# Mutating a nanobody against the transcriptional regulator Nlp

The target is the DNA-binding transcriptional regulator Nlp from an unclassified Candidatus Accumulibacter.

Target sequence: MEPADIQCALKKARTSQAEIARKLGVSPTTVTYVVTGKSTSRRIATAIAAATGLTLDVLWPGRYSTPKETA

Starting nanobody, numbered sequentially along the chain: EVQLVESGGGLVQPGGSLRLSCTTSTSLLRLNAMGWYRQAPGKQRELVASISKSGTIYYADSMKGRFTISRDNARNTVFLEMNNLTTEDTAVYYCNAEFSRGEYDIDDYWGQGTQVTVSS

Backbone model:
Amino acid sequence: MEPADIQCALKKARTSQAEIARKLGVSPTTVTYVVTGKSTSRRIATAIAAATGLTLDVLWPGRYSTPKETA
Amino acid sequence: EVQLVESGGGLVQPGGSLRLSCTTSTSLLRLNAMGWYRQAPGKQRELVASISKSGTIYYADSMKGRFTISRDNARNTVFLEMNNLTTEDTAVYYCNAEFSRGEYDIDDYWGQGTQVTVSS
């Protein structure tokens, strides 16, 4: 999804990037970086997915795959 | 170089309780957050609970009311108290430490995992 679509999904869920930041104890800027793909944080990304009711793969395709490696 | 060691997993009957522990090689106050994830066979690793450096606690909605995260900063240890367990809670539980060197540089450190099996 594009960052704007993610932000829209948060608004539709009656929450915000700032609210996600408060719940996790991180700065709003850090949440913005995860939304735009400038940074990866499984903790922040998972909280956004739960809030929007979407999966990580829908929000950020291929960015947060479950580790299934033999190594 | 953060090393994590989990303990406390095992076999428990439905309705039972377990307490997981995770000891880190560094001060908890140097980390952004500590947390617990779990991964059942064939499923994605999911966040169960986290506690930030400042003490802000998060629970995934599916674990709400049954699980409690806490920490002992003096012993560099984070705990996950799990109550009223069901077979759906069967998974490998991983301790996670989040470390940031900058706003763009966020690293996750993982333990080896501890198996929790809920079976009658």

All structures here are computed rather than measured, so read every effect on binding as a prediction.

## 1. What does Ser52→Phe do in the binder's CDR2?

The design scores below the starting nanobody, which remains the reference, the best design so far. Ser52 only grazes target Leu24, and with phenylalanine the complex cannot be modeled reliably. A large ring may be hard to accommodate here.

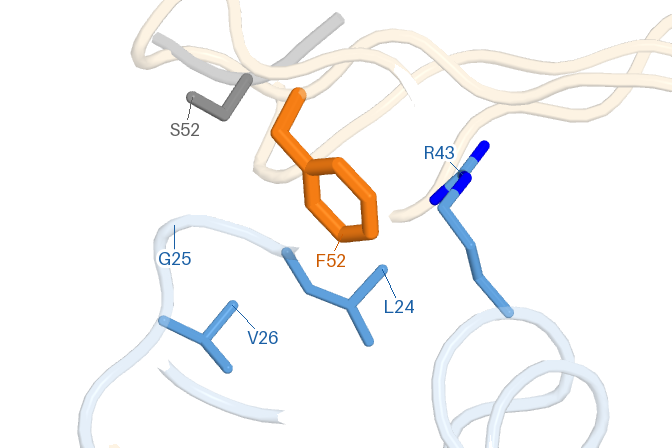
Ser52→Phe, with the old side chain in gray, the new one in orange, and target Leu24, Gly25, Val26 and Arg43 in blue. Each close-up shows one of several predicted models, with close polar atoms joined by dashes; the discussion ignores those that don't recur across predictions.

## 2. How does Thr56→Arg/Glu98→Trp fare?

The predicted effect is negative. In the reference, Thr56 of CDR2 rests against target Leu24 and Gly25, while Glu98 of CDR3 hydrogen-bonds to target Ser41 and forms a salt bridge with target Arg43. The mutant has no dependable placement, and either bulky replacement could be responsible.

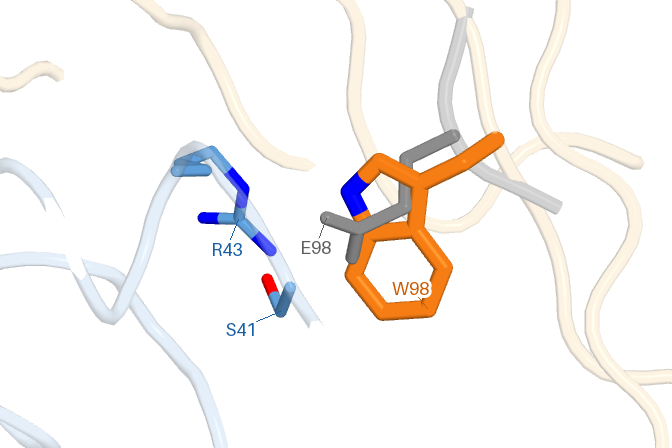
Glu98→Trp laid onto the reference pose, beside target Ser41 and Arg43.

## 3. What follows from Tyr58→Asp/Glu103→Arg/Asp108→Glu?

This combination is predicted to impair binding. Beforehand, Tyr58 of CDR2 lies against target Leu24. In CDR3, Glu103 just reaches target Tyr33 and Ser39, and Asp108 skims target Arg42. No trustworthy complex emerges afterward, so this design alone cannot assign the loss.

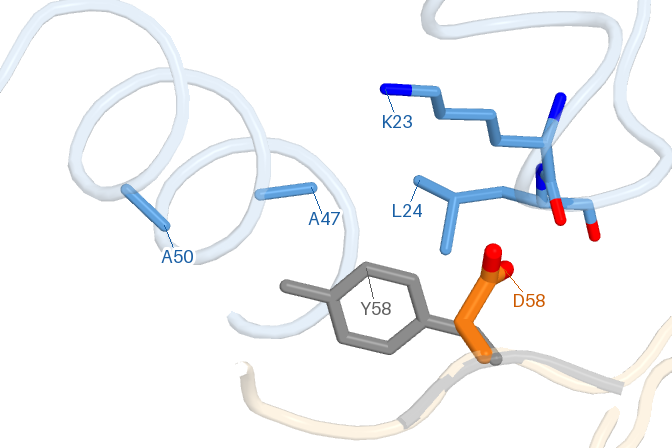
Tyr58→Asp laid onto the reference pose, near target Lys23, Leu24, Ala47 and Ala50.

## 4. What about Glu103→Arg/Asp108→Glu by itself?

The pair gives a large predicted gain and becomes the reference. Arg103 hydrogen-bonds to target Tyr33, and Glu108 forms a salt bridge with target Arg42, plausibly because an extra methylene extends its reach. Binder Arg45 also gains contact with target Thr66, and binder Glu98 adds packing against target Arg43.

The two mutations share the credit. Design 3 differs only by Asp58, which is therefore costly in this background.

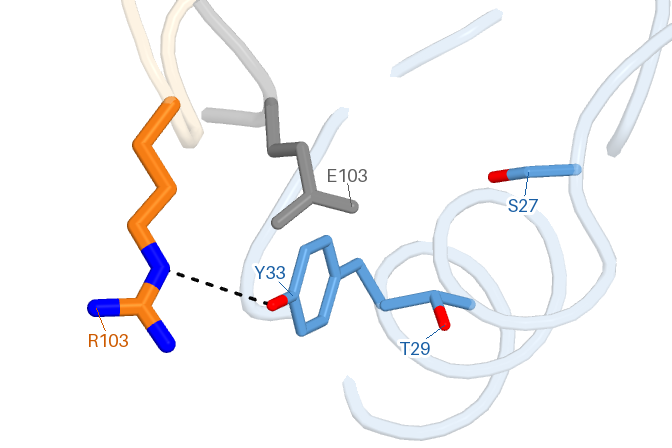
Glu103→Arg with target Ser27, Thr29 and Tyr33.

## 5. Where does Ser50→Thr/Tyr58→Glu/Ile106→Phe land?

It scores below the reference. In CDR2, Thr50 makes fuller contact with target Arg43, while Glu58 keeps target Leu24 and trades target Ala47 for a salt bridge to target Lys23. In CDR3, Phe106 settles against target Thr30 and Ser41, which isoleucine only brushes.

The binder also shifts, gaining some contacts and losing others, including that between its Thr56 and target Gly25. The rearrangement may cost more than the new contacts supply.

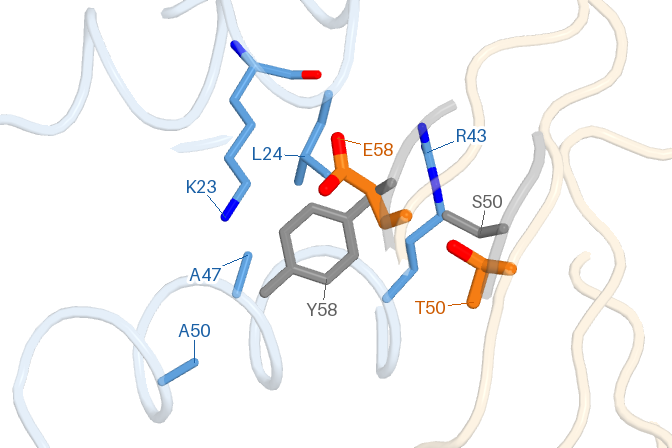
Tyr58→Glu and Ser50→Thr with target Lys23, Leu24, Arg43 and Ala47.

## 6. What happens with Tyr58→Ser?

A large predicted loss results. The reference's tyrosine covers target Leu24 and Ala47, whereas the serine mutant cannot be placed with confidence. Serine is probably too small to cover these nonpolar helix residues and has no charge to offer instead.

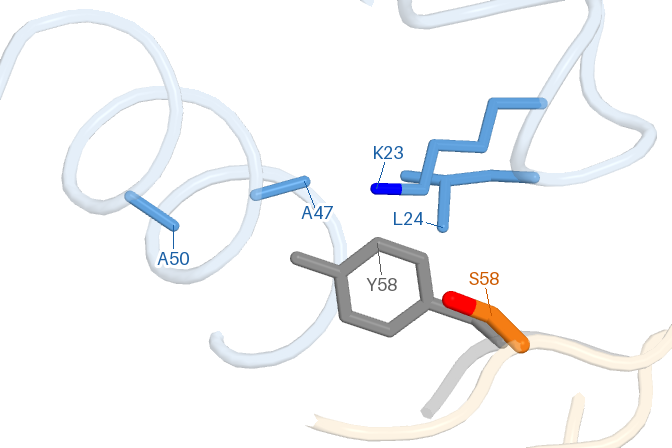
Tyr58→Ser with target Lys23, Leu24, Ala47 and Ala50.

## 7. How does Tyr58→Thr compare?

It too scores far below the reference. The binding arrangement is again uncertain, suggesting that threonine's extra methyl group cannot replace a ring against target Leu24 and Ala47.

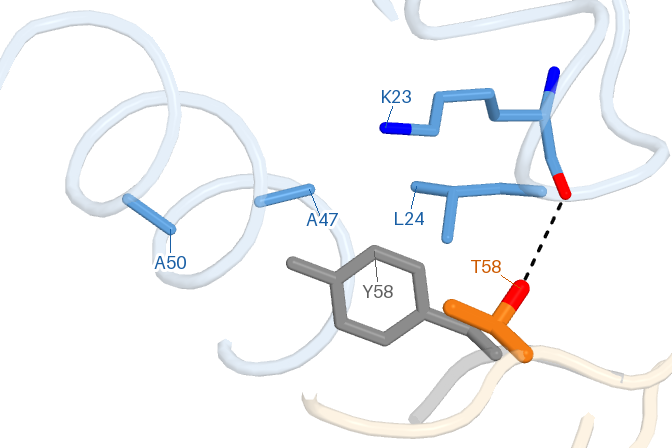
Tyr58→Thr with target Lys23, Leu24, Ala47 and Ala50.

## 8. What is the effect of Thr56→Ser?

The predicted effect is negative. Threonine sits against target Leu24 and Gly25, but serine hardly reaches them. The missing methyl group likely supplies useful packing, and a new contact between binder Trp110 and target Pro67 does not make up for it.

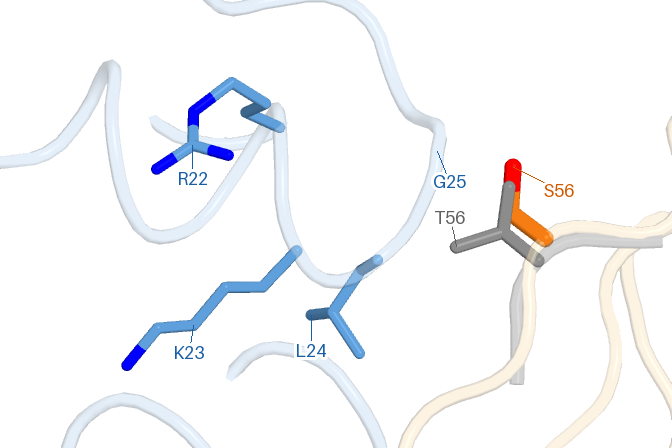
Thr56→Ser beside target Arg22, Lys23, Leu24 and Gly25.

## 9. What comes of Ser52→Lys/Tyr104→Phe?

The pair is predicted to impair binding severely. In the reference, Ser52 lightly meets target Leu24 and Gly25. Tyr104 of CDR3 leans on target Tyr33 and Lys38, with a backbone hydrogen bond to target Ser39. The mutant yields no reliable structure, so the long, charged lysine, the missing hydroxyl or both could be the cause.

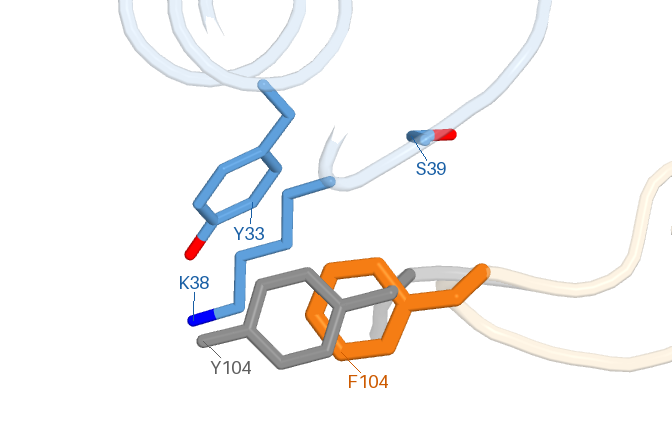
Tyr104→Phe with target Tyr33, Lys38 and Ser39.

## 10. How does the binder respond to Glu98→Gly/Glu108→Asp?

The predicted loss is large. The two glutamates form salt bridges with target Arg43 and Arg42, respectively, and Glu98 also bonds to target Ser41. Glycine removes one carboxylate and aspartate shortens the other's reach, which may explain why no convincing complex appears.

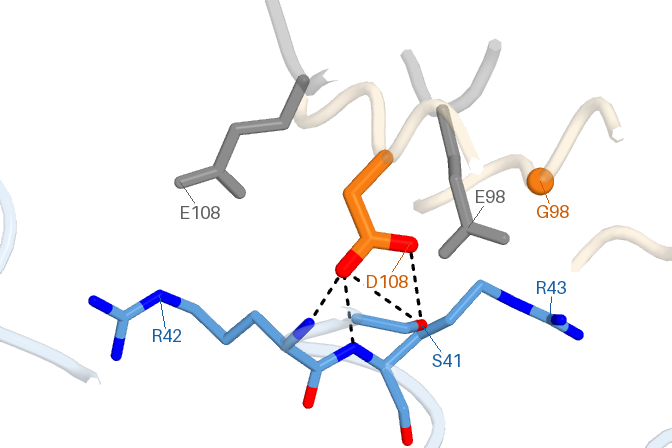
Glu108→Asp and Glu98→Gly with target Ser41, Arg42 and Arg43.

## 11. What does Glu98→Met change?

This design scores below the reference. The binder adopts a different pose, with Met98 against target Leu56 instead of target Ser41 and Arg43. Methionine is similar in length to glutamate but nonpolar, so the carboxylate's polar contacts probably help set the orientation.

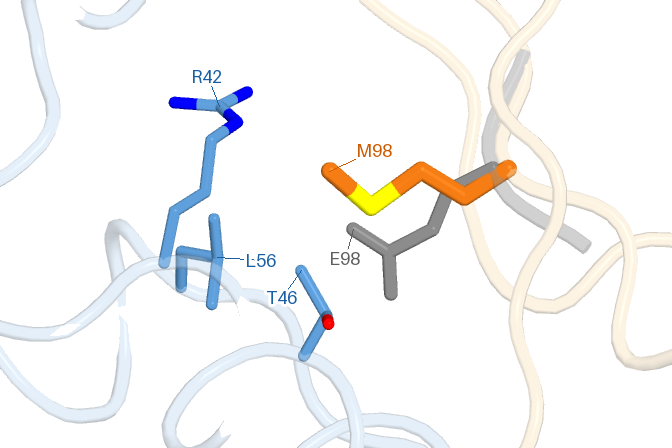
Glu98→Met, with the old binder laid onto the new pose, near target Arg42, Thr46 and Leu56.

## 12. How does Ser52→Arg/Arg103→Ser/Tyr104→Pro perform?

Its predicted effect is strongly negative. It removes the binder arginine that bonds to target Tyr33 and the ring that meets target Tyr33 and Lys38, while enlarging the peripheral residue 52. Proline may also distort CDR3. Without a dependable model, these explanations remain open.

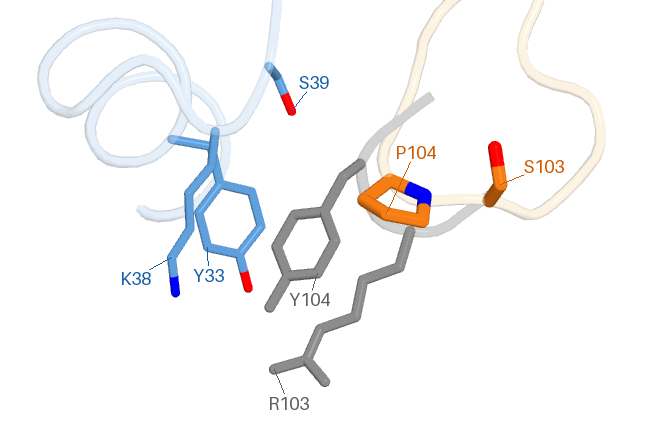
Tyr104→Pro and Arg103→Ser laid onto the reference pose, with target Tyr33, Lys38 and Ser39.

## 13. What results from Glu108→Gln?

The design falls far below the reference in predicted binding. Glutamine keeps glutamate's size but cannot form the salt bridge with target Arg42, and the binder's placement becomes uncertain. This single mutation points to the importance of the negative charge.

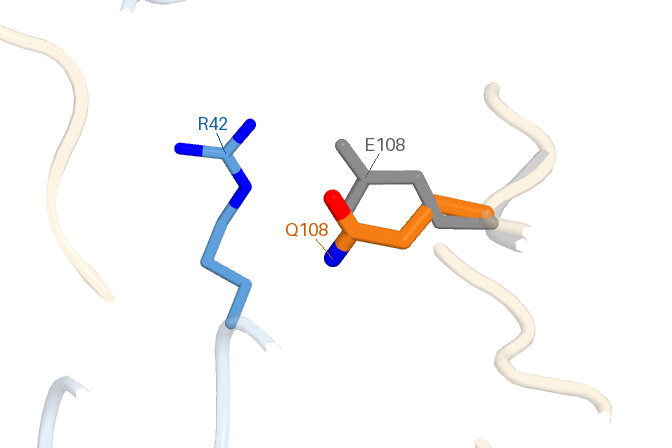
Glu108→Gln laid onto the reference pose, beside target Arg42.

## 14. What does Asn32→Asp do in CDR1?

It is predicted to improve binding and joins the reference. Both residues make only marginal contact with target Arg43. However, binder Glu98 gains packing with target Ser41 and hydrogen bonds to the backbone of target Arg42 and Arg43. An added negative charge near these arginines may help the loops settle.

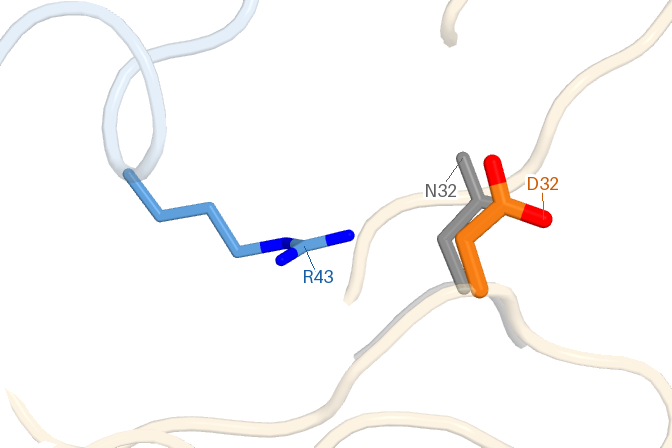
Asn32→Asp near target Arg43.

## 15. How does Ile57→Thr/Tyr104→Asn turn out?

It brings a predicted loss. Binder residue 57, in CDR2, only skims target Lys23 either way. Asn104 retains just faint contact with target Tyr33, Lys38 and Ser39, losing tyrosine's packing and backbone hydrogen bond. That is the likelier cause, though it is not isolated.

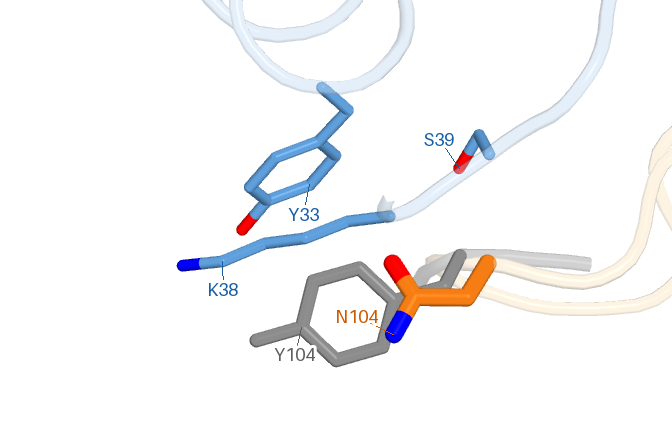
Tyr104→Asn with target Tyr33, Lys38 and Ser39.

## 16. Where does Tyr58→Phe stand?

It scores below the reference. Phenylalanine meets target Leu24 and Ala47 just as tyrosine does, so the contacts do not explain why losing the hydroxyl matters.

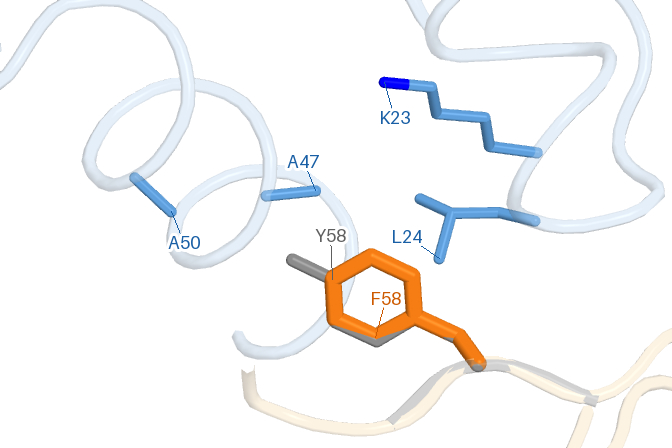
Tyr58→Phe with target Lys23, Leu24, Ala47 and Ala50.

## 17. What follows from Asp32→Tyr/Tyr58→Arg?

The predicted effect is strongly negative. The binder loses its acid near target Arg43 and its ring against target Leu24 and Ala47, and no reliable pose is found. A more positive binder may suit this lysine- and arginine-bearing surface poorly, although either mutation could dominate.

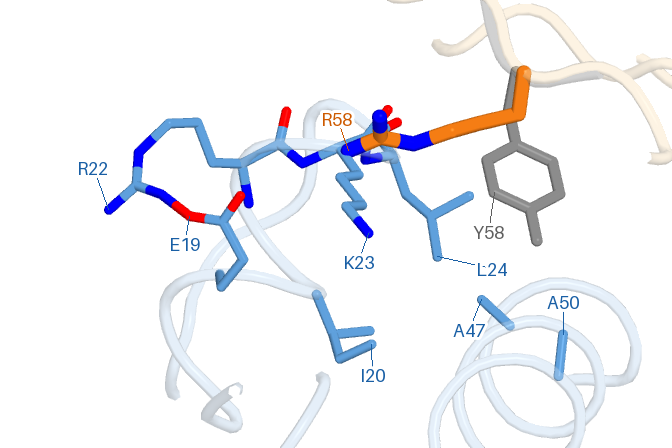
Tyr58→Arg laid onto the reference pose, with target residues including Lys23, Leu24 and Ala47.

## 18. What happens with Ile57→Val?

Predicted binding is essentially unchanged, and the reference keeps Ile57. Both side chains scarcely reach target Lys23, so trimming one carbon probably alters little.

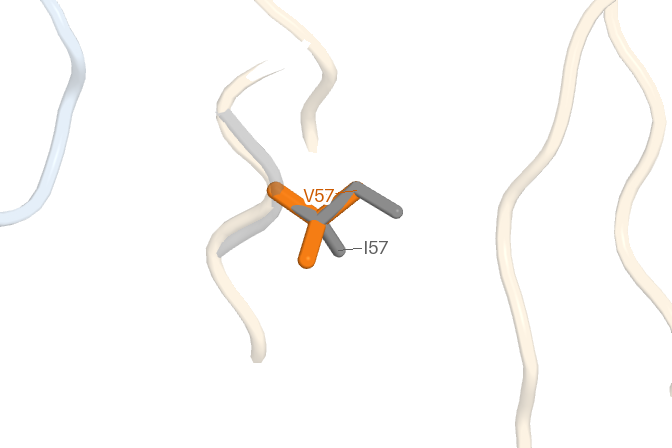
Ile57→Val, with no target residue close enough to be drawn.

## 19. How does Ala33→Ser/Thr56→Val/Tyr58→Asp fare?

It scores above the reference and replaces it. Ser33 of CDR1 keeps alanine's contact with target Arg43. Val56 preserves the packing against target Leu24 and Gly25 and adds a backbone hydrogen bond to target Arg43. Asp58 gives up target Ala47, retains target Leu24 and forms a salt bridge with target Lys23.

Target Arg43 also changes partners, gaining a hydrogen bond and packing with binder Ser50 while losing its salt bridge and packing with binder Glu98. No single mutation can claim the gain. Since Asp58 is unfavorable in design 3, its value appears to depend on the surrounding residues.

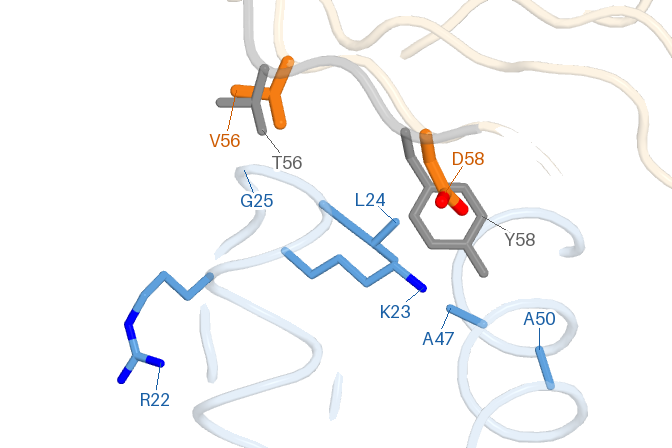
Thr56→Val and Tyr58→Asp with target residues including Lys23, Leu24, Gly25 and Ala47.

## The best design

Design 19 is the best overall and scores far above the start, with a moderately confident predicted interface. It carries Asn32→Asp/Ala33→Ser/Thr56→Val/Tyr58→Asp/Glu103→Arg/Asp108→Glu.

Final sequence: EVQLVESGGGLVQPGGSLRLSCTTSTSLLRLDSMGWYRQAPGKQRELVASISKSGVIDYADSMKGRFTISRDNARNTVFLEMNNLTTEDTAVYYCNAEFSRGRYDIDEYWGQGTQVTVSS

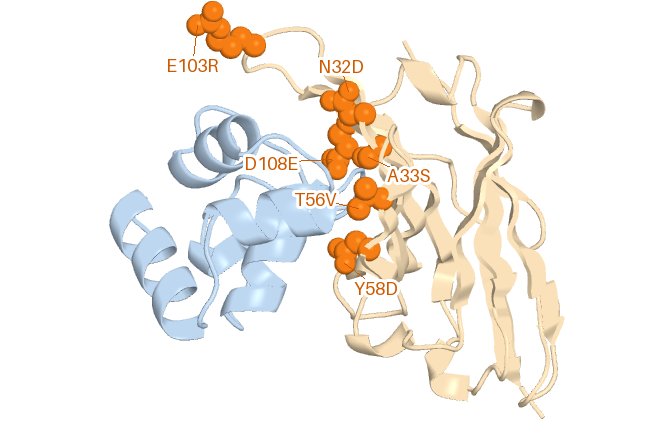
The final complex, with the target in pale blue, the binder in pale orange and the side chains that differ from the start as orange spheres.

## What this target wants from a binder

The predictions favor acidic side chains around target Ser41, Arg42 and Arg43. Binder Glu108 pairs with target Arg42, Glu98 hydrogen-bonds to the target's serine and adjoining backbone, and Asp32 seems to help indirectly. Binder Ser33 and Ser50 meet target Arg43, while framework Tyr37, Arg45, Leu47 and Trp110 add packing whose importance is untested.

At target Leu24 and Gly25, they favor a compact, branched residue at binder position 56, either threonine or valine. Binder position 58 depends on context: tyrosine beats every single replacement tried, but aspartate, paired with target Lys23, scores well alongside binder Asp32, Ser33 and Val56.

Near target Tyr33 and Lys38, they favor keeping binder Tyr104, although it is only ever changed in combination. Binder Arg103 arrives with Glu108 and is not among the final design's main contacts, so its own contribution is uncertain.

The predictions argue against neutralizing binder Glu98 or Glu108, shrinking position 56 to serine, or putting a small uncharged residue at 58. Every design with a large side chain at binder position 52 also shows a predicted loss, whereas position 57 tolerates valine.